Stepwise changes to a nanobody against Stage III sporulation protein D

The target is Stage III sporulation protein D from Oscillospiraceae: MKERAVRLGEYIAEHGATVRSTARVFGISKSTVHKDISARLPAVQPALYEEVKAIIEKNKQERHIRGGMATKRKYAAQRQREQGR

The starting nanobody, numbered sequentially along its chain: QVQLVESGGGLVQAGGSLRLSCAASGFTVSSYNMYWYRQAPGKEREWVAAIRKSGGSTRYADSVKGRFTISRDNAKNTVYLQMNSLKPEDTAVYYCNVWIRGSSGRYESYWGQGTQVTVSA

The two are predicted to dock like this:
């Protein structure tokens, strides 16, 4: 069984997820997710940590919430939206 | 056994391009996240790019974003790094990397021997 920090990290990397939405999905607090990602994940799988760090920073900069592709509509607004990311 | 073999390095002028290859054996590249790292003389090894197992989404260090592209060819079990608009600061040994969960449950890292990239002014 994978350690929780790795499971959280893989979820974030796969979905481009926020810390808040990840906490909701896993049924744990945001502070627990932060602790696992910032302290434990670099010790267990540093390369995954680098991916996750980049995603979290991108999400903070976008202000807008995420769900990514699932929001469907506006894939026609393609390049402008990705550029803002 | 897990093995990674990088190739494609060389000497190139600033502004030029190179494509690096990482041929993998002992595992299937599409089943694992794959990474490129680099190490310049006297510096610590640094992460450059990642390609994820699922969906193949990619991530890049800020210093290379927009210039480098990671990709893979599952049929050849090979990962690539296309490097464009090369700068002298990109001079380094480039390494392919994978983390595989061992029987103990811990992730173990595997590295290739590296390929030298030298960018002249």
């Amino acid at each position: 069984m994978k350690e929780r920090a790795v499971r959280l990290g893989e979820y974030i990397a796969e979905h481009g997820a926020t810390v808040r939405s990840t906490a909701r999905v896993f049924g744990i607090s945001k502070s627990t997710v932060h602790k696992d990602i910032s302290a434990r994940l670099p010790a267990v799988q540093p390369a995954l940590y680098e991916e996750v760090k980049a995603i979290i920073e991108k999400n903070k900069q976008e202000r807008h919430i995420r769900g990514g592709m699932a929001t469907k509509r506006k894939y026609a607004a393609q390049r402008q939206r990705e550029q803002g990311r | 056994q897990v093995q990674l073999v990088e190739s494609g390095g060389g000497l190139v002028q600033a502004g030029g391009s190179l494509r690096l290859s990482c041929a993998a054996s002992g595992f299937t590249v599409s089943s694992y996240n794959m990474y490129w790292y680099r190490q310049a003389p006297g510096k610590e090894r640094e992460w450059v790019a990642a390609i994820r197992k699922s969906g193949g989404s990619t991530r890049y260090a800020d210093s290379v974003k927009g210039r480098f592209t990671i990709s893979r060819d599952n049929a050849k079990n090979t990962v690539y790094l296309q490097m464009n608009s090369l700068k002298p600061e990109d001079t380094a040994v480039y390494y392919c990397n994978v983390w595989i969960r061992g029987s103990s449950g811990r992730y173990e890292s595997y590295w290739g021997q590296g390929t030298q990239v030298t960018v002249s002014a």

All structures and binding outcomes here are predicted, not measured.

1. W99→S/R101→Y alters the binder's CDR3, where W99 rests on target Q45 and P46, and R101 touches target M1 and K2, hydrogen-bonding to the M1 backbone. The mutant is predicted to lower affinity. No reliable bound arrangement emerges. Losing tryptophan's broad ring is a plausible cause, though either change could be responsible.

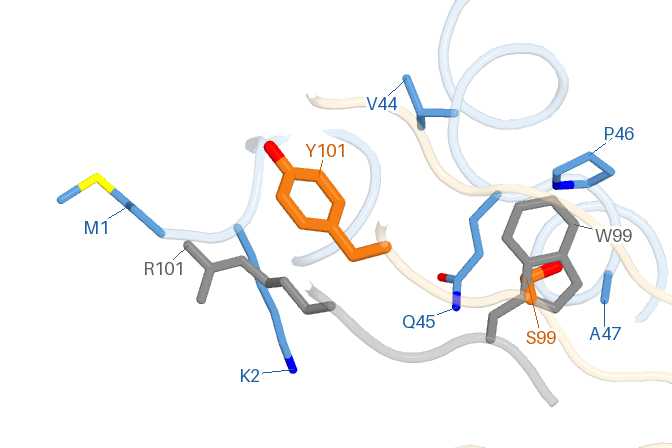
W99→S/R101→Y near target M1, K2, Q45 and P46, with old side chains gray, new ones orange and target residues blue. Here and below, any dashes link polar atoms that lie close in one sampled model; the description keeps to bonds found in a majority of the models.

2. S54→P/Y107→K replaces a CDR2 serine that grazes target E14 and a CDR3 tyrosine lying against target V6 and Q45. The modelled effect is weaker binding than the baseline. Placement is uncertain, but lysine may cover the valine poorly, and proline may strain CDR2.

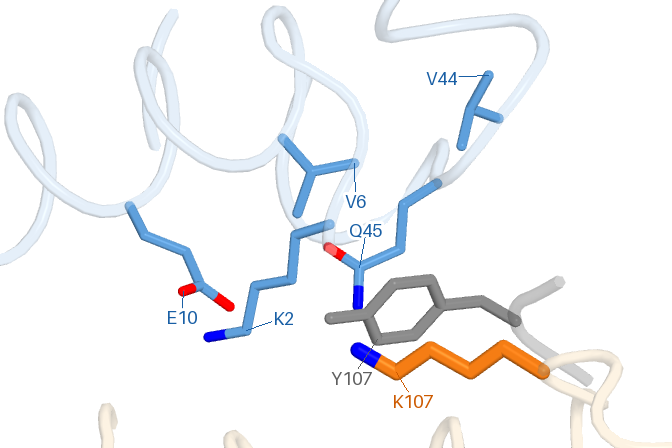
Y107→K overlaid on the baseline pose, near target V6 and Q45.

3. R59→N/R101→A removes arginines that touch target I55 (from CDR2) and target M1 and K2 (from CDR3). In the prediction, the binder becomes far stickier, and this is the new baseline. N59 keeps the I55 contact and hydrogen-bonds to target E51, A101 has no lasting contact, and binder W99 now also reaches target A47. The shorter amide probably fits better against this helix.

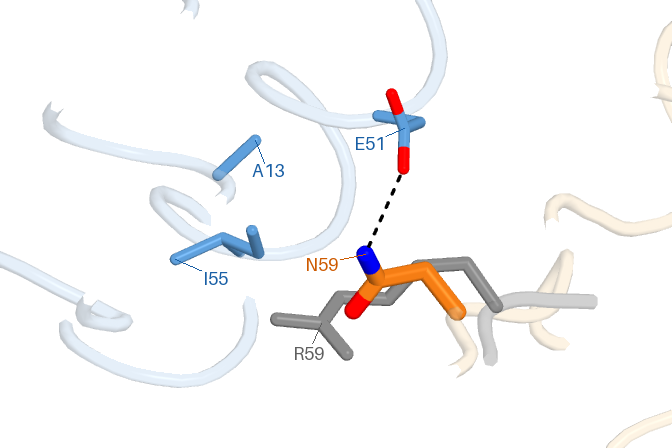
R59→N near target A13, E51 and I55.

4. N33→S/R52→F changes a CDR1 asparagine that brushes target E10 and a CDR2 arginine that lies on target A13 and salt-bridges to E14 and E51. Expected binding is far inferior to the baseline. There is no dependable complex to inspect, but phenylalanine cannot pair with glutamates, which likely matters.

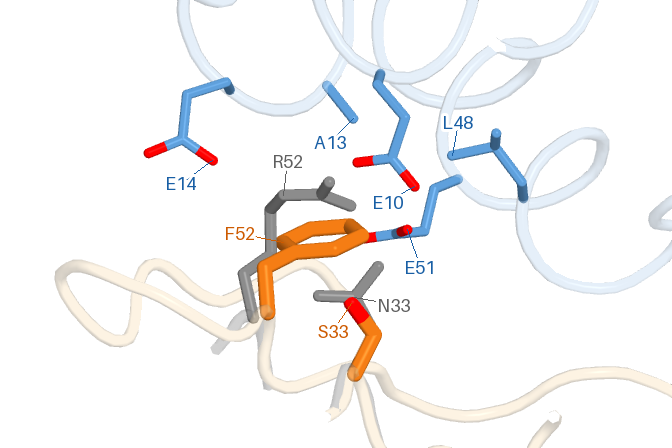
N33→S/R52→F overlaid on the baseline pose, near target E10, E14 and E51.

5. Y35→F/G105→A/Y107→R spans CDR1 and CDR3. Binder Y35 sits on target A47 and E51, hydrogen-bonding to the latter, while G105 skims target M1 and Y107 covers target V6 and Q45. Computed affinity drops sharply. The binder finds no convincing position, perhaps for want of the Y35 hydroxyl, the Y107 ring or both.

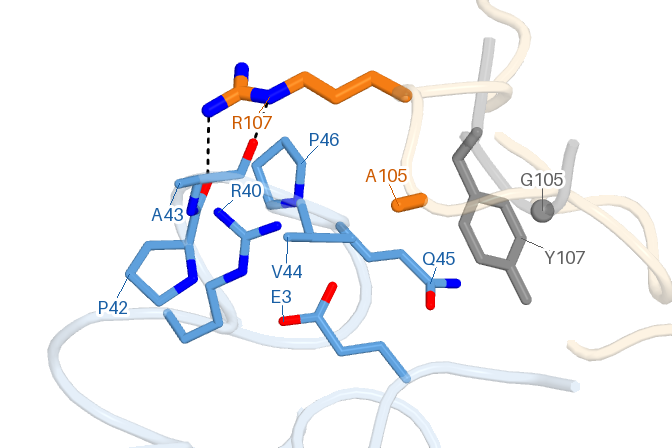
G105→A/Y107→R with target V44, Q45 and P46.

6. N33→K/W99→Q replaces the asparagine at the edge of target E10 and the tryptophan spanning target Q45, P46 and A47. This is predicted to reduce binding greatly. The new contacts are unresolved, but glutamine is probably too small and polar to cover that patch.

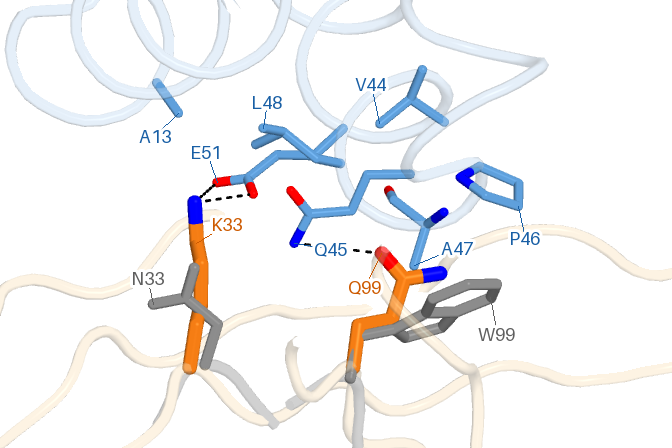
N33→K/W99→Q with target Q45, P46, A47 and E51.

7. R52→K/N59→D swaps the arginine bridging target E14 and E51 and the asparagine bonded to E51. The modelled binder turns much less sticky, with no well-defined docking. Aspartate would likely repel E51, and lysine keeps the charge but lacks arginine's wide hydrogen-bonding head.

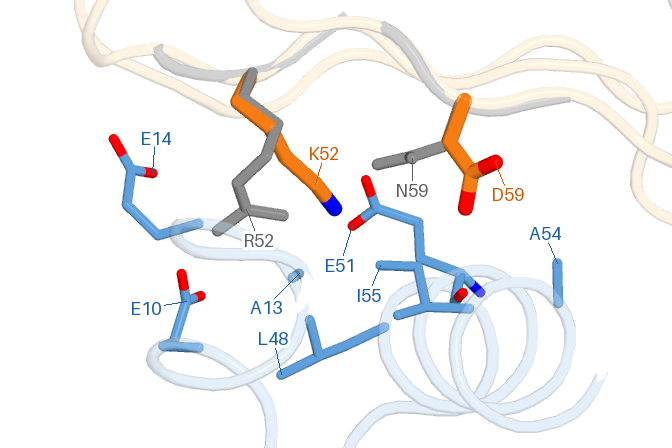
R52→K/N59→D overlaid on the baseline pose, near target E14, E51 and I55.

8. R52→Y/N97→H changes the same bridging arginine, plus a CDR3 asparagine that just reaches target A47. Predicted binding falls far below the baseline. No trustworthy arrangement results, which suggests that tyrosine's hydroxyl cannot stand in for a positive charge, although H97 may contribute.

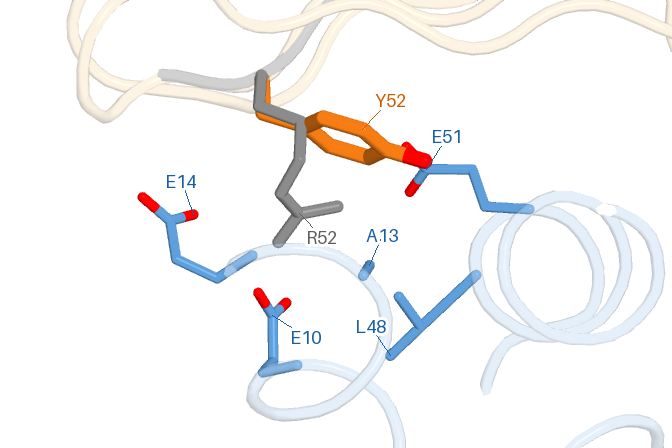
R52→Y overlaid on the baseline pose, near target A13, E14 and E51.

9. W99→V/Y107→P replaces the aromatics covering target V6 and Q45 through A47. The mutant is computed to be affinity-lowering. V99 retains only target Q45, and P107 merely brushes target V44. Binder Y37 gains a hydrogen bond to the target A47 backbone, and binder R52 and N59 add packing, apparently too little to make up for the rings.

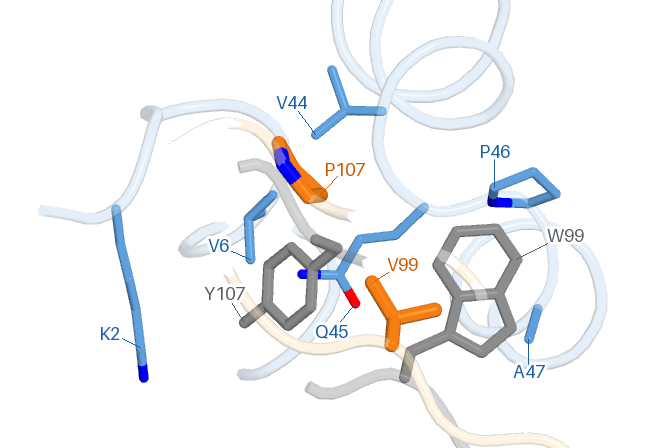
W99→V/Y107→P near target V6, V44, Q45 and P46.

10. S54→G/A101→R changes the serine grazing target E14 and an alanine with no regular partner. The predicted effect is improved binding, so both changes enter the baseline. The restored R101 hydrogen-bonds to the target M1 backbone, while G54 makes no lasting contact. Either that bond or extra freedom in CDR2 could explain the gain.

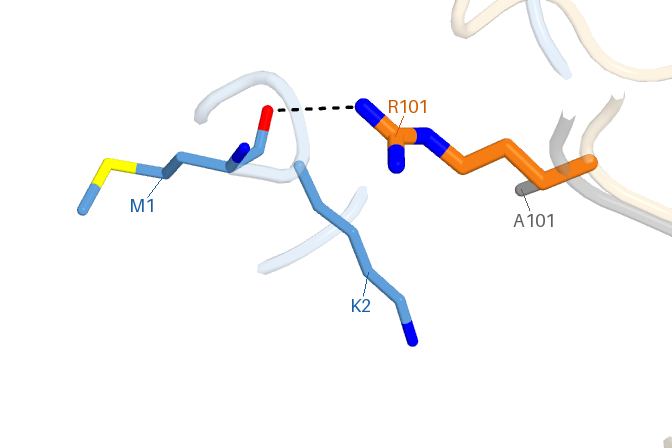
A101→R near target M1 and K2.

11. K53→S/N59→R removes a CDR2 lysine close to the like-charged target K2, and the asparagine contacting target E51 and I55. The binder is modelled as far less sticky and cannot be placed reliably. Easing repulsion should help, so suspicion falls on the bulky R59, though it is not tested alone.

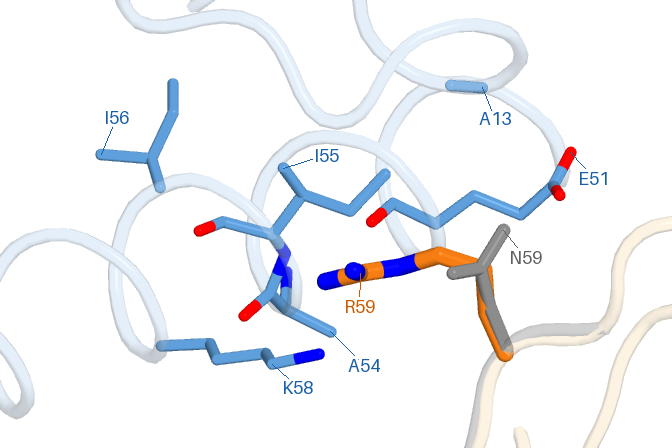
N59→R overlaid on the baseline pose, near target E51, I55 and K58.

12. N33→I/R101→K alters residues that now hydrogen-bond to target E10 and the target M1 backbone, respectively. Expected binding is much poorer than the baseline's. I33 only skims target Q45, L48 and E51, and K101 holds no contact. Binder Y35 trades its bond to target E51 for one to the L48 backbone, and binder Y107 leaves target V6, suggesting a shifted interface.

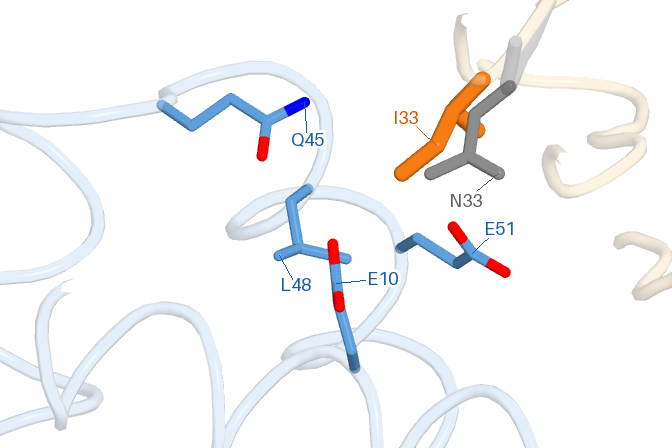
N33→I near target E10, Q45, L48 and E51.

13. R52→K/R101→D replaces one arginine now salt-bridged to target E10, E14 and E51 and another bonded to target M1. The prediction is a large affinity loss, without a settled complex. Lysine again may fail to span the glutamates, and aspartate may be unwelcome near target K2.

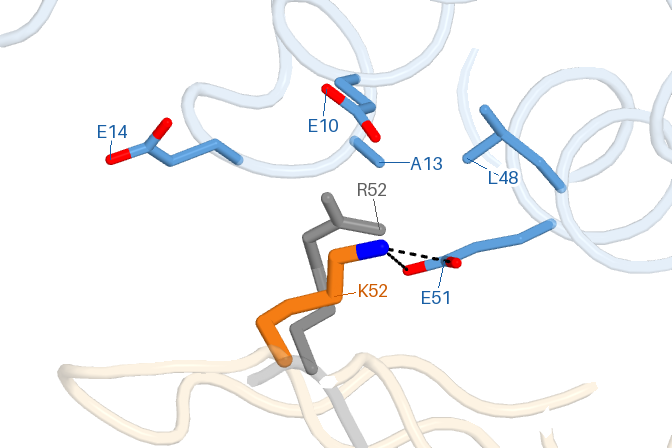
R52→K with target E10, E14 and E51.

14. N59→R/R101→L changes the residues hydrogen-bonded to target E51 and M1, respectively. This greatly reduces modelled binding. R59 still touches target I55 but bonds to the A13 backbone instead of E51, L101 grazes target K2, and the binder's framework W47 loses target A54. The long arginine plausibly disturbs how the framework sits.

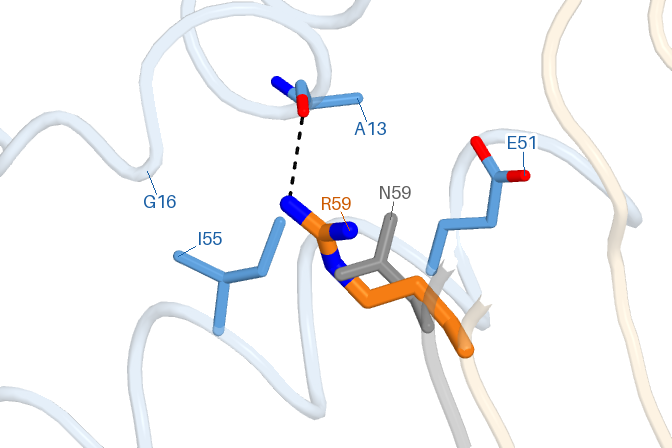
N59→R near target A13, E51 and I55.

15. R52→H/R101→W puts rings in place of the arginines engaging the target's glutamate cluster and M1. The computed binder is much less sticky. H52 keeps target A13 but forms no salt bridges. W101 leans on target K2 and binder Y107 bonds to target E10, yet these gains seem unable to replace the charge pairing.

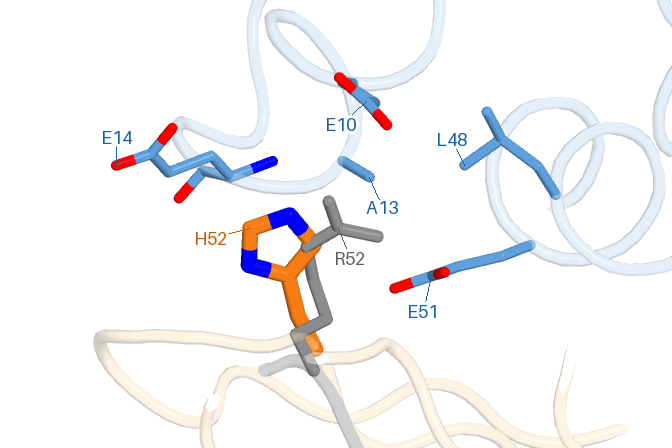
R52→H near target E10, A13, E14 and E51.

16. Y32→N/S57→K/R101→L changes a CDR1 tyrosine without stable contact, a CDR2 serine just reaching target E14, and the arginine bonded to target M1. Predicted binding is superior, making this the baseline. K57 lies along target E14 and hydrogen-bonds to the A13 backbone, while N32 and L101 have no steady partners. Lysine's reach and charge likely suit this acidic helix end, though its effect is not isolated.

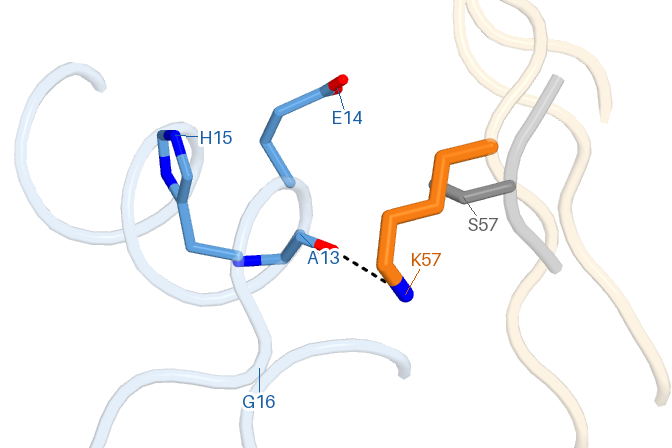
S57→K near target A13, E14, H15 and G16.

17. K57→Y/N97→K replaces that lysine on target A13 and E14, and the asparagine brushing target A47. Affinity is predicted to fall steeply, and the docking is indeterminate. Tyrosine gives up the charge beside E14, while K97 may push a charge into a cramped, nonpolar spot.

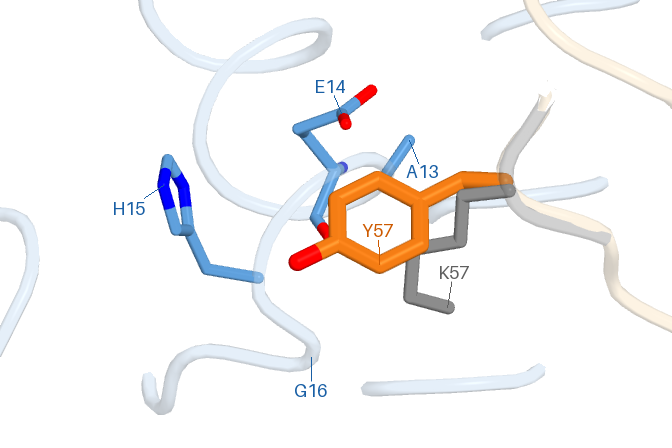
K57→Y overlaid on the baseline pose, near target A13 and E14.

18. R52→L/Y107→T changes the arginine paired with target E14 and E51 and the tyrosine on target V6 and Q45. The expected effect is far weaker binding. No credible complex forms, presumably because leucine offers no charge and threonine little surface.

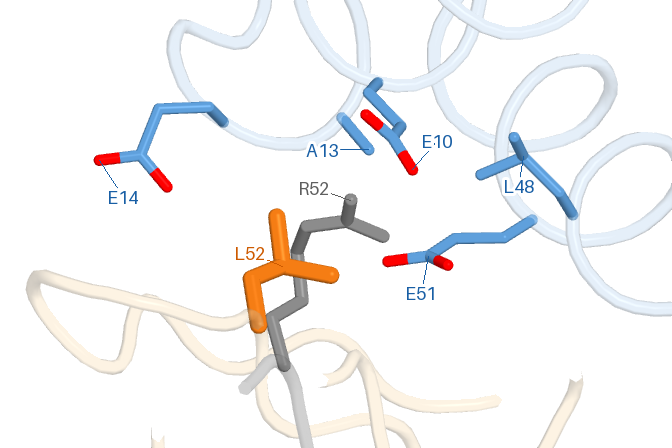
R52→L overlaid on the baseline pose, near target A13, E14 and E51.

19. K57→M/Y107→T alters the lysine on target A13 and E14 and the same tyrosine. The binder comes out far less sticky in the prediction. M57 still rests on E14, but both it and binder N59 lack the baseline's bonds to the A13 backbone, and T107 only grazes target V44 and Q45. Losing the amine and losing the ring may each contribute.

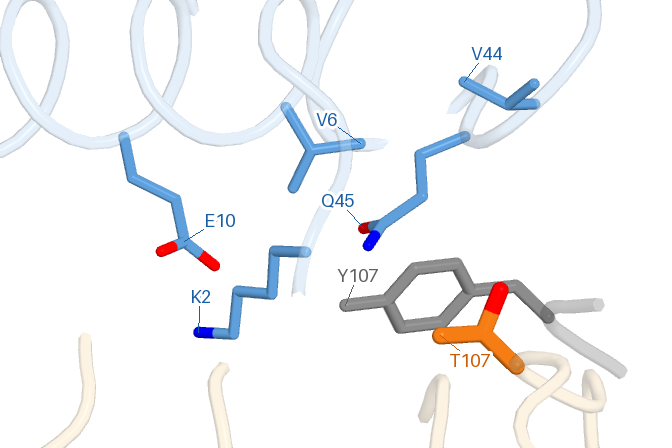
Y107→T near target V6, V44 and Q45.

The best design is mutant 16, which carries Y32→N/S54→G/S57→K/R59→N/R101→L relative to the start and is predicted to bind far better, with a confidently modelled interface: QVQLVESGGGLVQAGGSLRLSCAASGFTVSSNNMYWYRQAPGKEREWVAAIRKGGGKTNYADSVKGRFTISRDNAKNTVYLQMNSLKPEDTAVYYCNVWILGSSGRYESYWGQGTQVTVSA

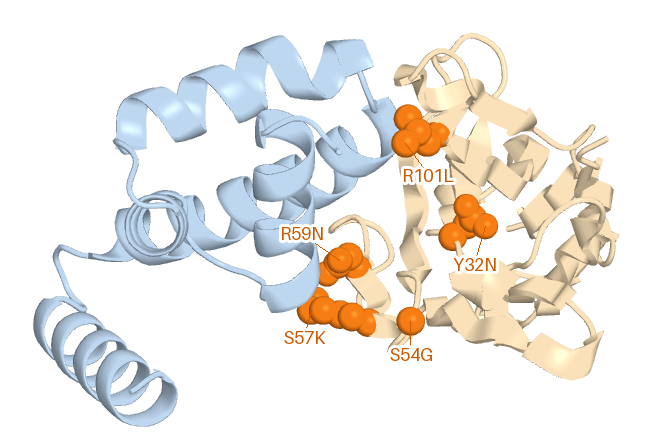
The final complex, with the target pale blue, the binder pale orange and side chains that differ from the start as orange spheres.

The predictions favor a binder that meets this target's acidic helices with well-placed charges and hydrogen-bond donors. That means arginine at 52 for target E14 and E51, lysine at 57 for target E14 and the A13 backbone, and a compact, neutral asparagine at 59 for target E51 and that same backbone. They also favor broad aromatics alongside: binder W99 over target Q45 through A47, Y107 on target V6 and Q45, and Y35 on target A47 and E51, supported by the framework's Y37 and W47. Binder position 101 looks permissive, since alanine, arginine and leucine all appear in improved designs.

Every mutant combines changes, so single-position rules remain inferences. Still, the predictions argue against replacing binder R52, even with lysine, against arginine or aspartate at 59, against uncharged replacements for K57, and against giving up the rings at 99 and 107.